A nanobody against deoxyribose-phosphate aldolase

We start with a nanobody of 121 residues that rests all three CDR loops against deoxyribose-phosphate aldolase from Clostridium novyi. Every structure here, and every gain, loss or tie, is a computed estimate rather than a measurement.

Here is the target: MNLNKYIDHTLLKPQATEEDIKKICKEAKEYNFASVCVNTCYTSLVSKELEGTDVTTCVVVGFPLGATTTETKAFEAKQAIEQGAGEVDMVINVGALKSKKYDYVKKDIEAVVEAAKGKALVKVILENCLLEKEEIVKACELSKEAGADFVKTSTGFSTGGAKVEDVKLMRETVGPDMGVKASGAVRTKEDAEAVIAAGANRIGASSSIAIVEGTKSENAGY

And here is the starting design: EVQLVESGGGLVQPGGSLRLSCAASGFTFSGTRMAWYRQAPGKGRELVAGIIDVDLIKYADSVKGRFTISRDNAKNTLYLQMNSLRPEDTAVYYCAARINSGSSSGLFDHWGQGTLVTVSS

Modelled complex:
Amino acid sequence: MNLNKYIDHTLLKPQATEEDIKKICKEAKEYNFASVCVNTCYTSLVSKELEGTDVTTCVVVGFPLGATTTETKAFEAKQAIEQGAGEVDMVINVGALKSKKYDYVKKDIEAVVEAAKGKALVKVILENCLLEKEEIVKACELSKEAGADFVKTSTGFSTGGAKVEDVKLMRETVGPDMGVKASGAVRTKEDAEAVIAAGANRIGASSSIAIVEGTKSENAGY
Amino acid sequence: EVQLVESGGGLVQPGGSLRLSCAASGFTFSGTRMAWYRQAPGKGRELVAGIIDVDLIKYADSVKGRFTISRDNAKNTLYLQMNSLRPEDTAVYYCAARINSGSSSGLFDHWGQGTLVTVSS
């Protein structure tokens, strides 16, 4: 199985430097990964580095907590798209979901979807480790109703990452016409193959080279 | 040089079928995001069907169950099988690809010339 186009090659550490970002861009071009995934302050840099290639600039929005205002998330997405982002990974408002404020959660997602309409794909990070199974299902349903393109498991900044059973549940909930991204603690080729078999069609990883080569990662990151 | 050349359009009666082809060259075809759009007179372009990511195919609600998108990587060709055609399917159909992920591009950055499909008695 060729794993390269499943991979969003990710660097989200707050201490990441421009040289670190340029390095992952070089790696993503060499391996032809699906994207480079970064914080929005690096959008223009990544877009310039990837110009002329089919490797997409992916950014995170309202990240990692999802607990900023809807207008702020929409503005962050709009600005990143203007700077060349082709994919936007927003974080759901977990507290609003747990409070069963479903209209608010849906409108929060809709605002980012509208900012991206016709220009970029939207992924909604659920932060599964903070959710009960019923809440995962509800978040997936709201994301689909709001017009998002993907649901995504994890930020990588909380207590847990991707789990095969959660990926399977997400795929079952959203059906075949919506994307599922597994992220957080996907570090080996075996990890990647397991979440793909469970229904993921995109993977967020920092150990991307080790995954595609089937080797051990020297980094314990994302 | 990137080229997308559509073919297979024509006049067909309601209930009929057509298969559109998009011959592609000048880029790595497999794994590339590709789609069919259509534009009816007086309307904007709308997505009909797309292979938008690995193992992810989307259809417009109006064509779901009637149209099937597929690709043949050996022939570098994208297809749209259109069954149970209706007068409202009349449009110019365009093949689209996302080849360059650079700044300011929309979801797709290369387009074919289009092929006319007319569904009429």
């Amino acid at each position: 199985m060729n794993l390269n186009k499943y991979i969003d090659h990710t660097l989200l550490k707050p201490q990441a430097t421009e040289e670190d970002i340029k390095k992952i861009c070089k790696e993503a071009k060499e391996y032809n990964f699906a994207s480079v995934c970064v914080n929005t302050c690096y959008t223009s840099l990544v877009s310039k580095e990837l110009e002329g290639t089919d490797v997409t600039t992916c950014v995170v929005v309202g990240f990692p907590l999802g607990a900023t205002t809807t207008e702020t998330k929409a503005f962050e997405a709009k600005q990143a798209i203007e700077q060349g982002a082709g994919e936007v990974d927003m974080v759901i408002n977990v507290g609003a979901l747990k409070s069963k404020k479903y209209d608010y959660v849906k409108k929060d997602i809709e605002a980012v979807v509208e900012a991206a309409k016709g220009k970029a794909l939207v992924k909604v990070i659920l932060e599964n480790c903070l959710l009960e199974k019923e809440e995962i299902v509800k978040a997936c349903e709201l994301s689909k109703e709001a017009g998002a393109d993907f649901v995504k498991t994890s930020t990588g900044f909380s207590t847990g990452g991707a789990k095969v059973e959660d990926v399977k549940l997400m795929r079952e909930t959203v059906g075949p016409d919506m994307g599922v991204k597994a992220s957080g603690a996907v570090r080996t080729k075996e990890d990647a193959e397991a979440v793909i078999a469970a229904g993921a069609n995109r993977i967020g990883a920092s150990s991307s080279i080790a995954i595609v080569e089937g080797t051990k990662s020297e980094n314990a990151g994302y | 040089e990137v080229q997308l050349v559509e073919s297979g359009g024509g006049l067909v009666q309601p209930g009929g079928s057509l298969r559109l082809s998009c011959a592609a060259s000048g880029f790595t075809f497999s794994g590339t995001r590709m789609a069919w759009y259509r534009q009816a007179p007086g309307k904007g372009r709308e997505l009909v069907a797309g292979i938008i990511d690995v193992d992810l195919i989307k259809y417009a609600d109006s064509v779901k169950g009637r149209f099937t998108i597929s690709r043949d990587n050996a022939k570098n060709t994208l297809y749209l099988q259109m069954n149970s055609l209706r007068p409202e399917d009349t449009a110019v159909y365009y093949c689209a690809a996302r080849i360059n992920s650079g700044s300011s591009s929309g979801l797709f950055d290369h387009w074919g010339q289009g092929t006319l499909v007319t569904v009429s008695s």

Numbering runs sequentially along each chain, without an antibody scheme. In CDR1, binder R33 forms a salt bridge with target E87 and lies against L121. In CDR2, binder D53 pairs with target R202, binder V54 rests on target K5 and Y6, and binder L56 covers a patch around target F150 and M178. CDR3 hydrogen-bonds to the loop around target T53 and sets its own L107 against target G118 through L121. Each trial modifies the best design so far, which we call the parent.

Trial 1 is D53S/G102P, and our calculations indicate that it favors complex formation. Serine gives up the aspartate's contacts with target F150 and N201, and trades the salt bridge to R202 for a hydrogen bond. In CDR3, glycine only grazes target E51, whereas proline settles against S47, E51 and G84. Proline may help by adding surface and stiffening the loop, but we cannot divide the credit. Both replacements carry forward.

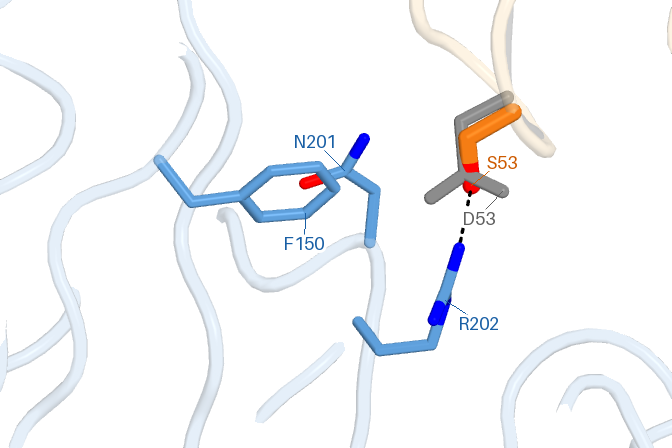
D53S, with the old side chain in gray, the new one in orange and target F150, N201 and R202 in blue. Each close-up shows one of several predicted models, with close polar atoms joined by dashes; the text goes by what most predictions agree on, which may be fewer bonds.

In trial 2, we flag S53A/D55G as probably indistinguishable from the parent in predicted binding. These CDR2 replacements remove hydrogen bonds to target R202 and Y6, while binder T32 and I99 find new ones to target D54 and T53. The lost bonds may be worth little, or the new ones may compensate. The parent stays.

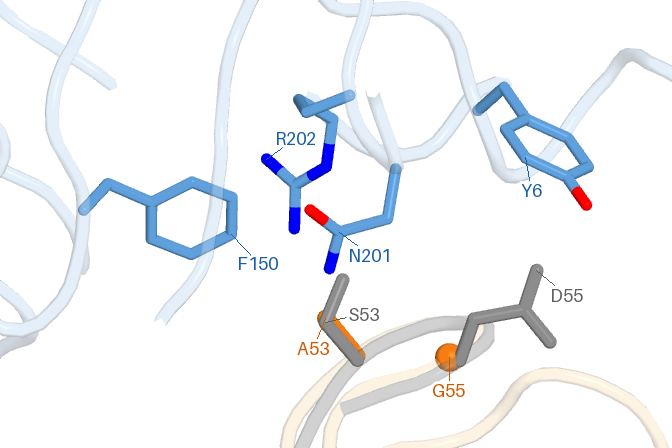
S53A/D55G beside target Y6, F150, N201 and R202.

In trial 3, modelled binding by the D55N variant resembles that of the parent. Asparagine keeps the hydrogen bond to target Y6, and its backbone picks up one to N201 as binder V54 loses its own. The negative charge seems dispensable here, and we keep the parent.

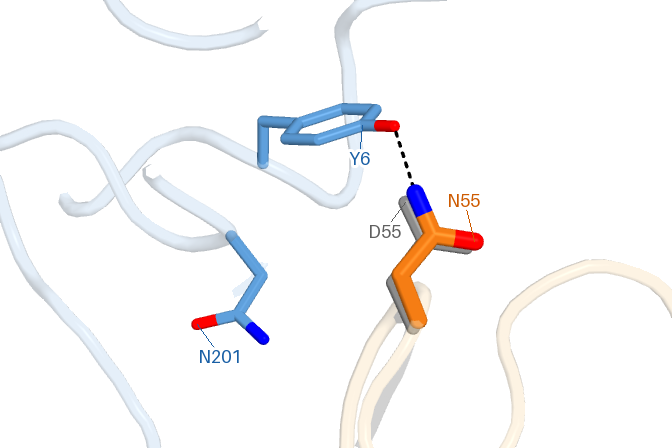
D55N with target Y6 and N201.

Trial 4, I52L/S103G, is a predicted gain for binding. Leucine in CDR2 leans on target L121, as isoleucine does, and glycine in CDR3 brushes target E51, where serine has no lasting contact. Binder T32 and I99 gain hydrogen bonds to target D54 and T53, while binder D55 exchanges its bond to target Y6 for a backbone bond to N201. A better hydrophobic fit or an easier turn at glycine could be responsible. This becomes the parent.

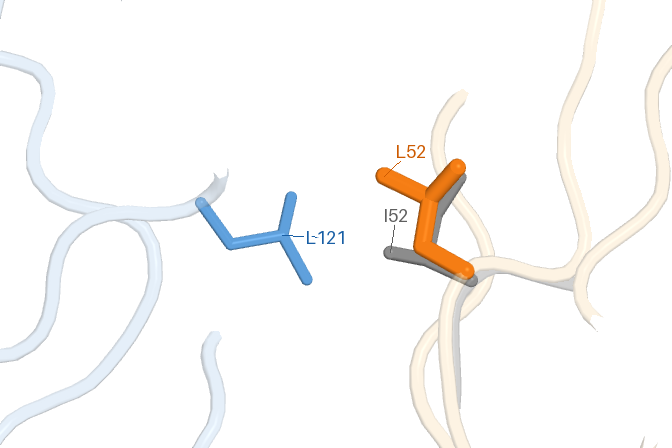
I52L next to target L121.

For trial 5, P102A/L107A, our calculations indicate that complex formation is disfavored. Alanine at 102 still touches target E51. Alanine at 107 keeps the backbone hydrogen bond with target K119 but loses leucine's packing along G118 through L121. Either lost surface or a more flexible CDR3 could account for the result, and neither replacement is kept.

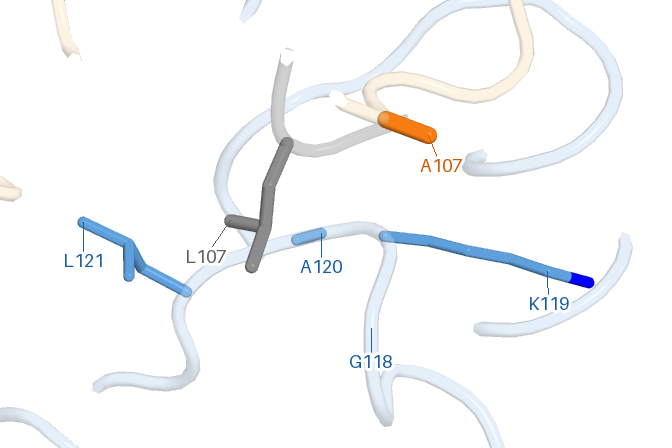
L107A alongside target G118, K119, A120 and L121.

Trial 6 puts D55N on the current parent, and the prediction flags it as probably no different. Both residues hydrogen-bond to target N201 through their backbone, which plausibly explains why exchanging an acid for an amide matters so little. Aspartate stays.

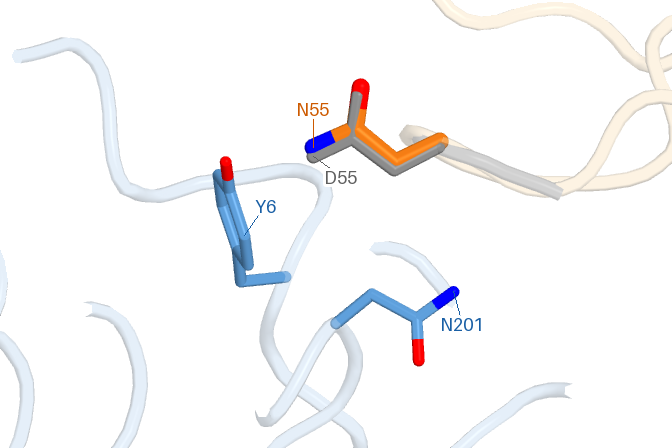
D55N in the current parent, with target Y6 and N201.

In trial 7, predicted binding by the R98K variant slightly surpasses that of the parent. This CDR3 arginine donates a hydrogen bond to the backbone of target G84, while lysine merely skims target D54. The contacts do not explain the small improvement. Lysine carries forward.

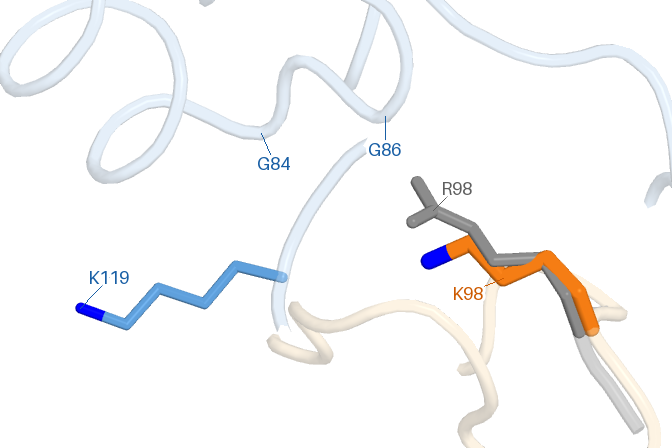
R98K with target G84, G86 and K119.

Trial 8, P102A alone, is a computed loss for binding. Alanine still meets target E51, but contacts shift elsewhere: although new hydrogen bonds appear, binder L52 leaves target L121 and binder K58 loses its salt bridge with target D149. We can infer that the proline ring helps set how the nanobody sits, so this replacement could also explain trial 5. Proline stays.

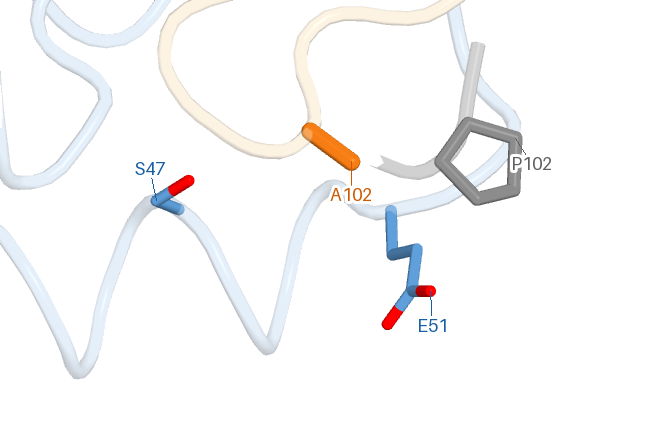
P102A near target S47 and E51, with the old binder laid onto the new pose.

Trial 9 is S53Y/N100L, and our calculations indicate that it strongly disfavors complex formation. In the parent, binder S53 bonds to target R202, and binder N100 in CDR3 bonds to the backbone of target G52, T53 and V55. The variant cannot be placed reliably, so its contacts are unknown. Tyrosine may be too bulky, and leucine lacks asparagine's hydrogen-bonding amide. We keep neither.

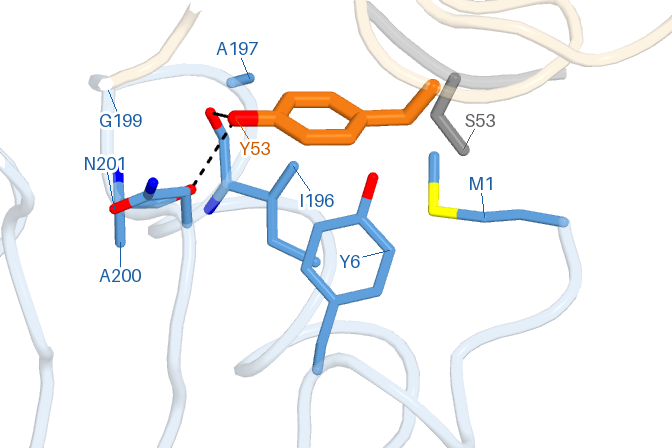
S53Y with target residues including Y6, A200 and N201, the old binder overlaid on the new pose.

In trial 10, the prediction flags S53V/D55M as probably far looser than the parent. Valine presses against target F150 and R202 but cannot make serine's hydrogen bond. Methionine hardly reaches target Y6 and N201, the backbone bond to N201 disappears, and binder L52 comes off target L121. Larger nonpolar side chains may unseat CDR2, though we cannot say which matters more. The parent stands.

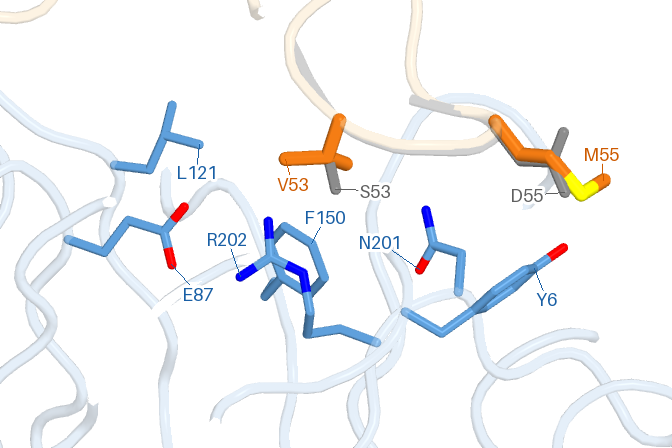
S53V/D55M among target Y6, E87, L121, F150, N201 and R202.

In trial 11, computed binding by the T32Y/K58H variant resembles that of the parent. Tyrosine in CDR1 abandons threonine's hydrogen bond to target D54 and lies against target K5, while histidine in CDR2 loses the salt bridge with target D149. Binder S30 takes over bonding to target D54, which may offset the losses. Neither replacement carries forward.

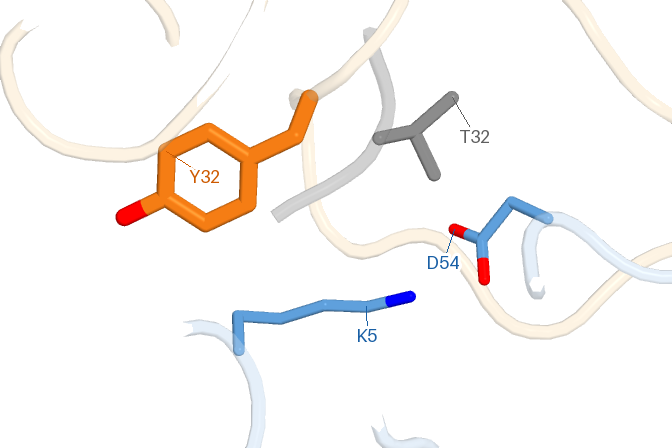
T32Y with target K5 and D54.

Trial 12, K98L/L107A, is a large predicted loss for binding, and no dependable pose emerges. In the parent, binder K98 makes little contact, whereas binder L107 covers target K119, A120 and L121. Stripping that cover is a plausible cause, but leucine at 98 might also disturb CDR3. Both are discarded.

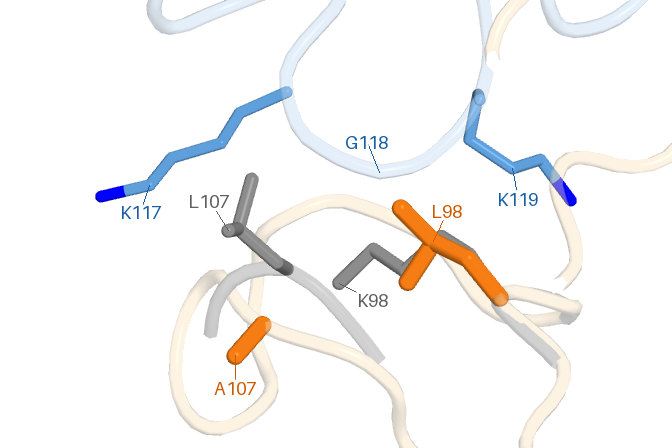
K98L/L107A with target K117, G118 and K119, the old binder superimposed on the new pose.

For trial 13, I57K/P102A, our calculations indicate less favorable complex formation. Either residue at 57, in CDR2, only grazes target D177, and alanine again keeps contact with target E51. As in trial 8, binder L52 slips off target L121, so losing proline may be explanation enough. The parent is unchanged.

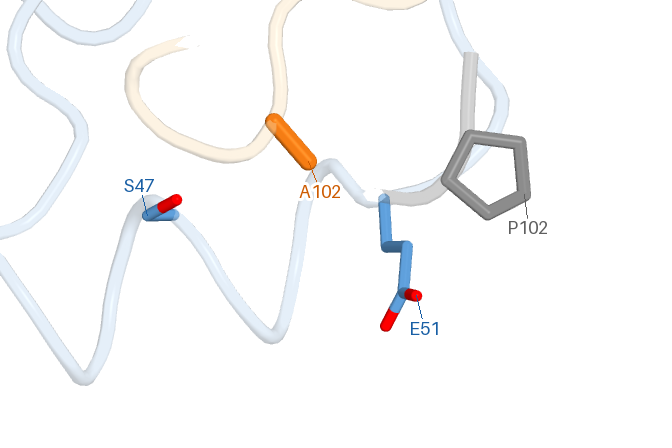
P102A beside target S47 and E51, with the old binder laid onto the new pose.

In trial 14, we flag V54Y/G106D as probably much looser in predicted binding, with no trustworthy placement. The parent's V54 fits against target K5 and Y6, and its G106 in CDR3 passes lightly by target G118 and K119. An aromatic ring may not fit the first site, or aspartate may crowd the second. We drop both.

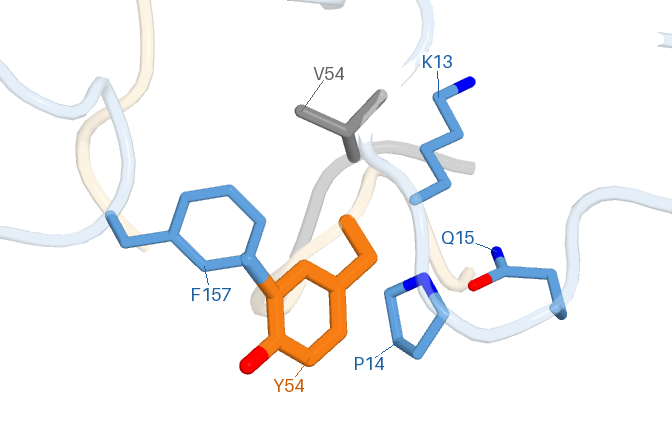
V54Y with target K13, P14, Q15 and F157, the old binder overlaid on the new pose.

In trial 15, modelled binding by the R33Y variant trails that of the parent by a wide margin, and its pose is uncertain. Arginine pairs with target E87 and lies along L121, despite the nearby positive charge of target R202. Tyrosine cannot form that salt bridge, and because it is the only replacement, the loss points directly to this position. Arginine stays.

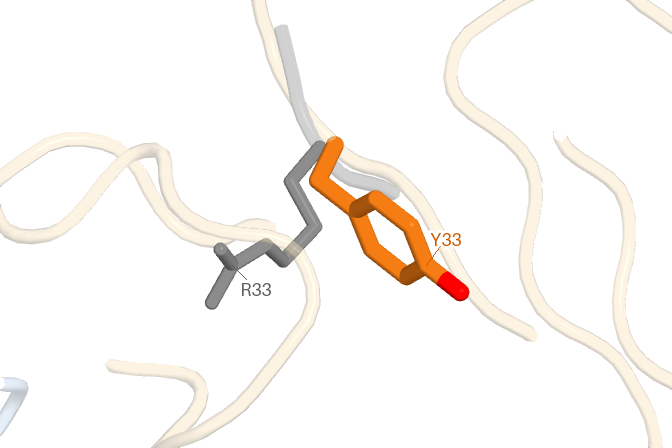
R33Y with the old binder laid onto the new pose and no target residue near enough to draw.

Trial 16, R33L/P102R, is a large computed loss for binding. Leucine at 33 holds no stable contact, giving up both target E87 and L121. Arginine at 102 gains a salt bridge with target E51, but sits near the like charge of target K48 and lacks proline's constraint. Earlier single replacements suggest that both positions could contribute. Neither change is kept.

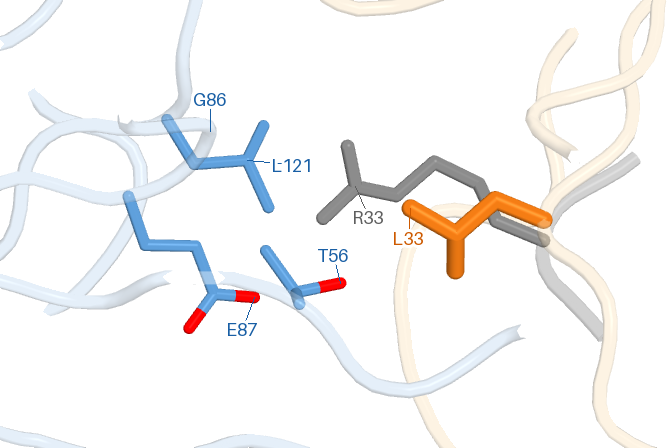
R33L with target T56, G86, E87 and L121.

Trial 17 is I57Q, which our calculations find neutral toward complex formation. Glutamine, like isoleucine, scarcely reaches target D177. Framework residue K64 of the binder gains a salt bridge to that aspartate, while binder D55 loses its bond to target N201. Position 57 appears peripheral, and the parent stays.

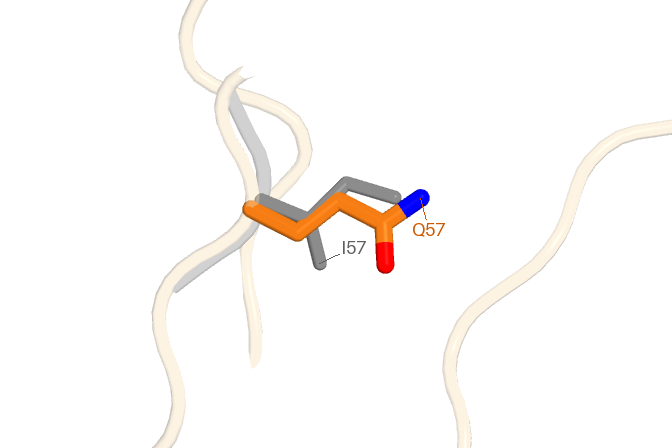
I57Q, with no target residue near enough to draw.

The best design is therefore the one from trial 7, carrying I52L/D53S/R98K/G102P/S103G. It is predicted to bind far better than the starting design, and its interface is modelled with confidence.

Here is its sequence: EVQLVESGGGLVQPGGSLRLSCAASGFTFSGTRMAWYRQAPGKGRELVAGILSVDLIKYADSVKGRFTISRDNAKNTLYLQMNSLRPEDTAVYYCAAKINSPGSSGLFDHWGQGTLVTVSS

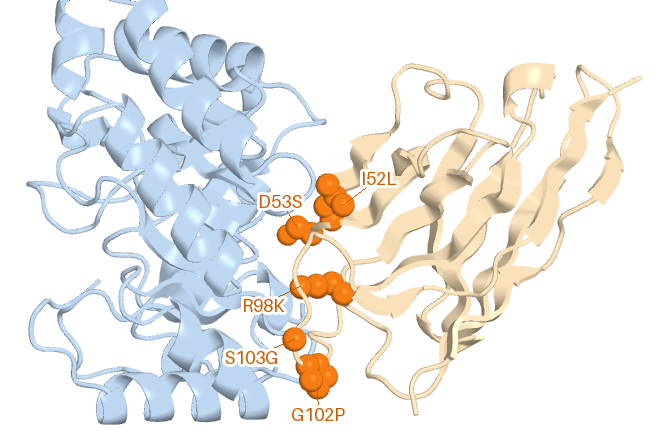
The whole final complex, with the target in pale blue, the binder in pale orange and side chains that differ from the start as orange spheres.

So what does this target want from a binder? The predictions most clearly favor arginine at 33, reaching target E87 across L121, and proline at 102 against target E51, since replacing either one alone costs predicted binding. With less certainty, because the evidence comes from paired replacements, they favor a small residue at 53 beside target R202, compact valine at 54 on target K5 and Y6, and asparagine at 100 to bond with the backbone around target T53. The same caution applies to leucines at 52 and 107 around target L121, and to glycine at 103.

Lysine has a slight edge over arginine at binder position 98. Position 55 accepts asparagine, 57 accepts glutamine, and 32 and 58 tolerate the one pair tried. The predictions argue against removing the arginine at 33 or the proline at 102, and more tentatively against adding bulk at 53 and 54 or trimming the leucine at 107.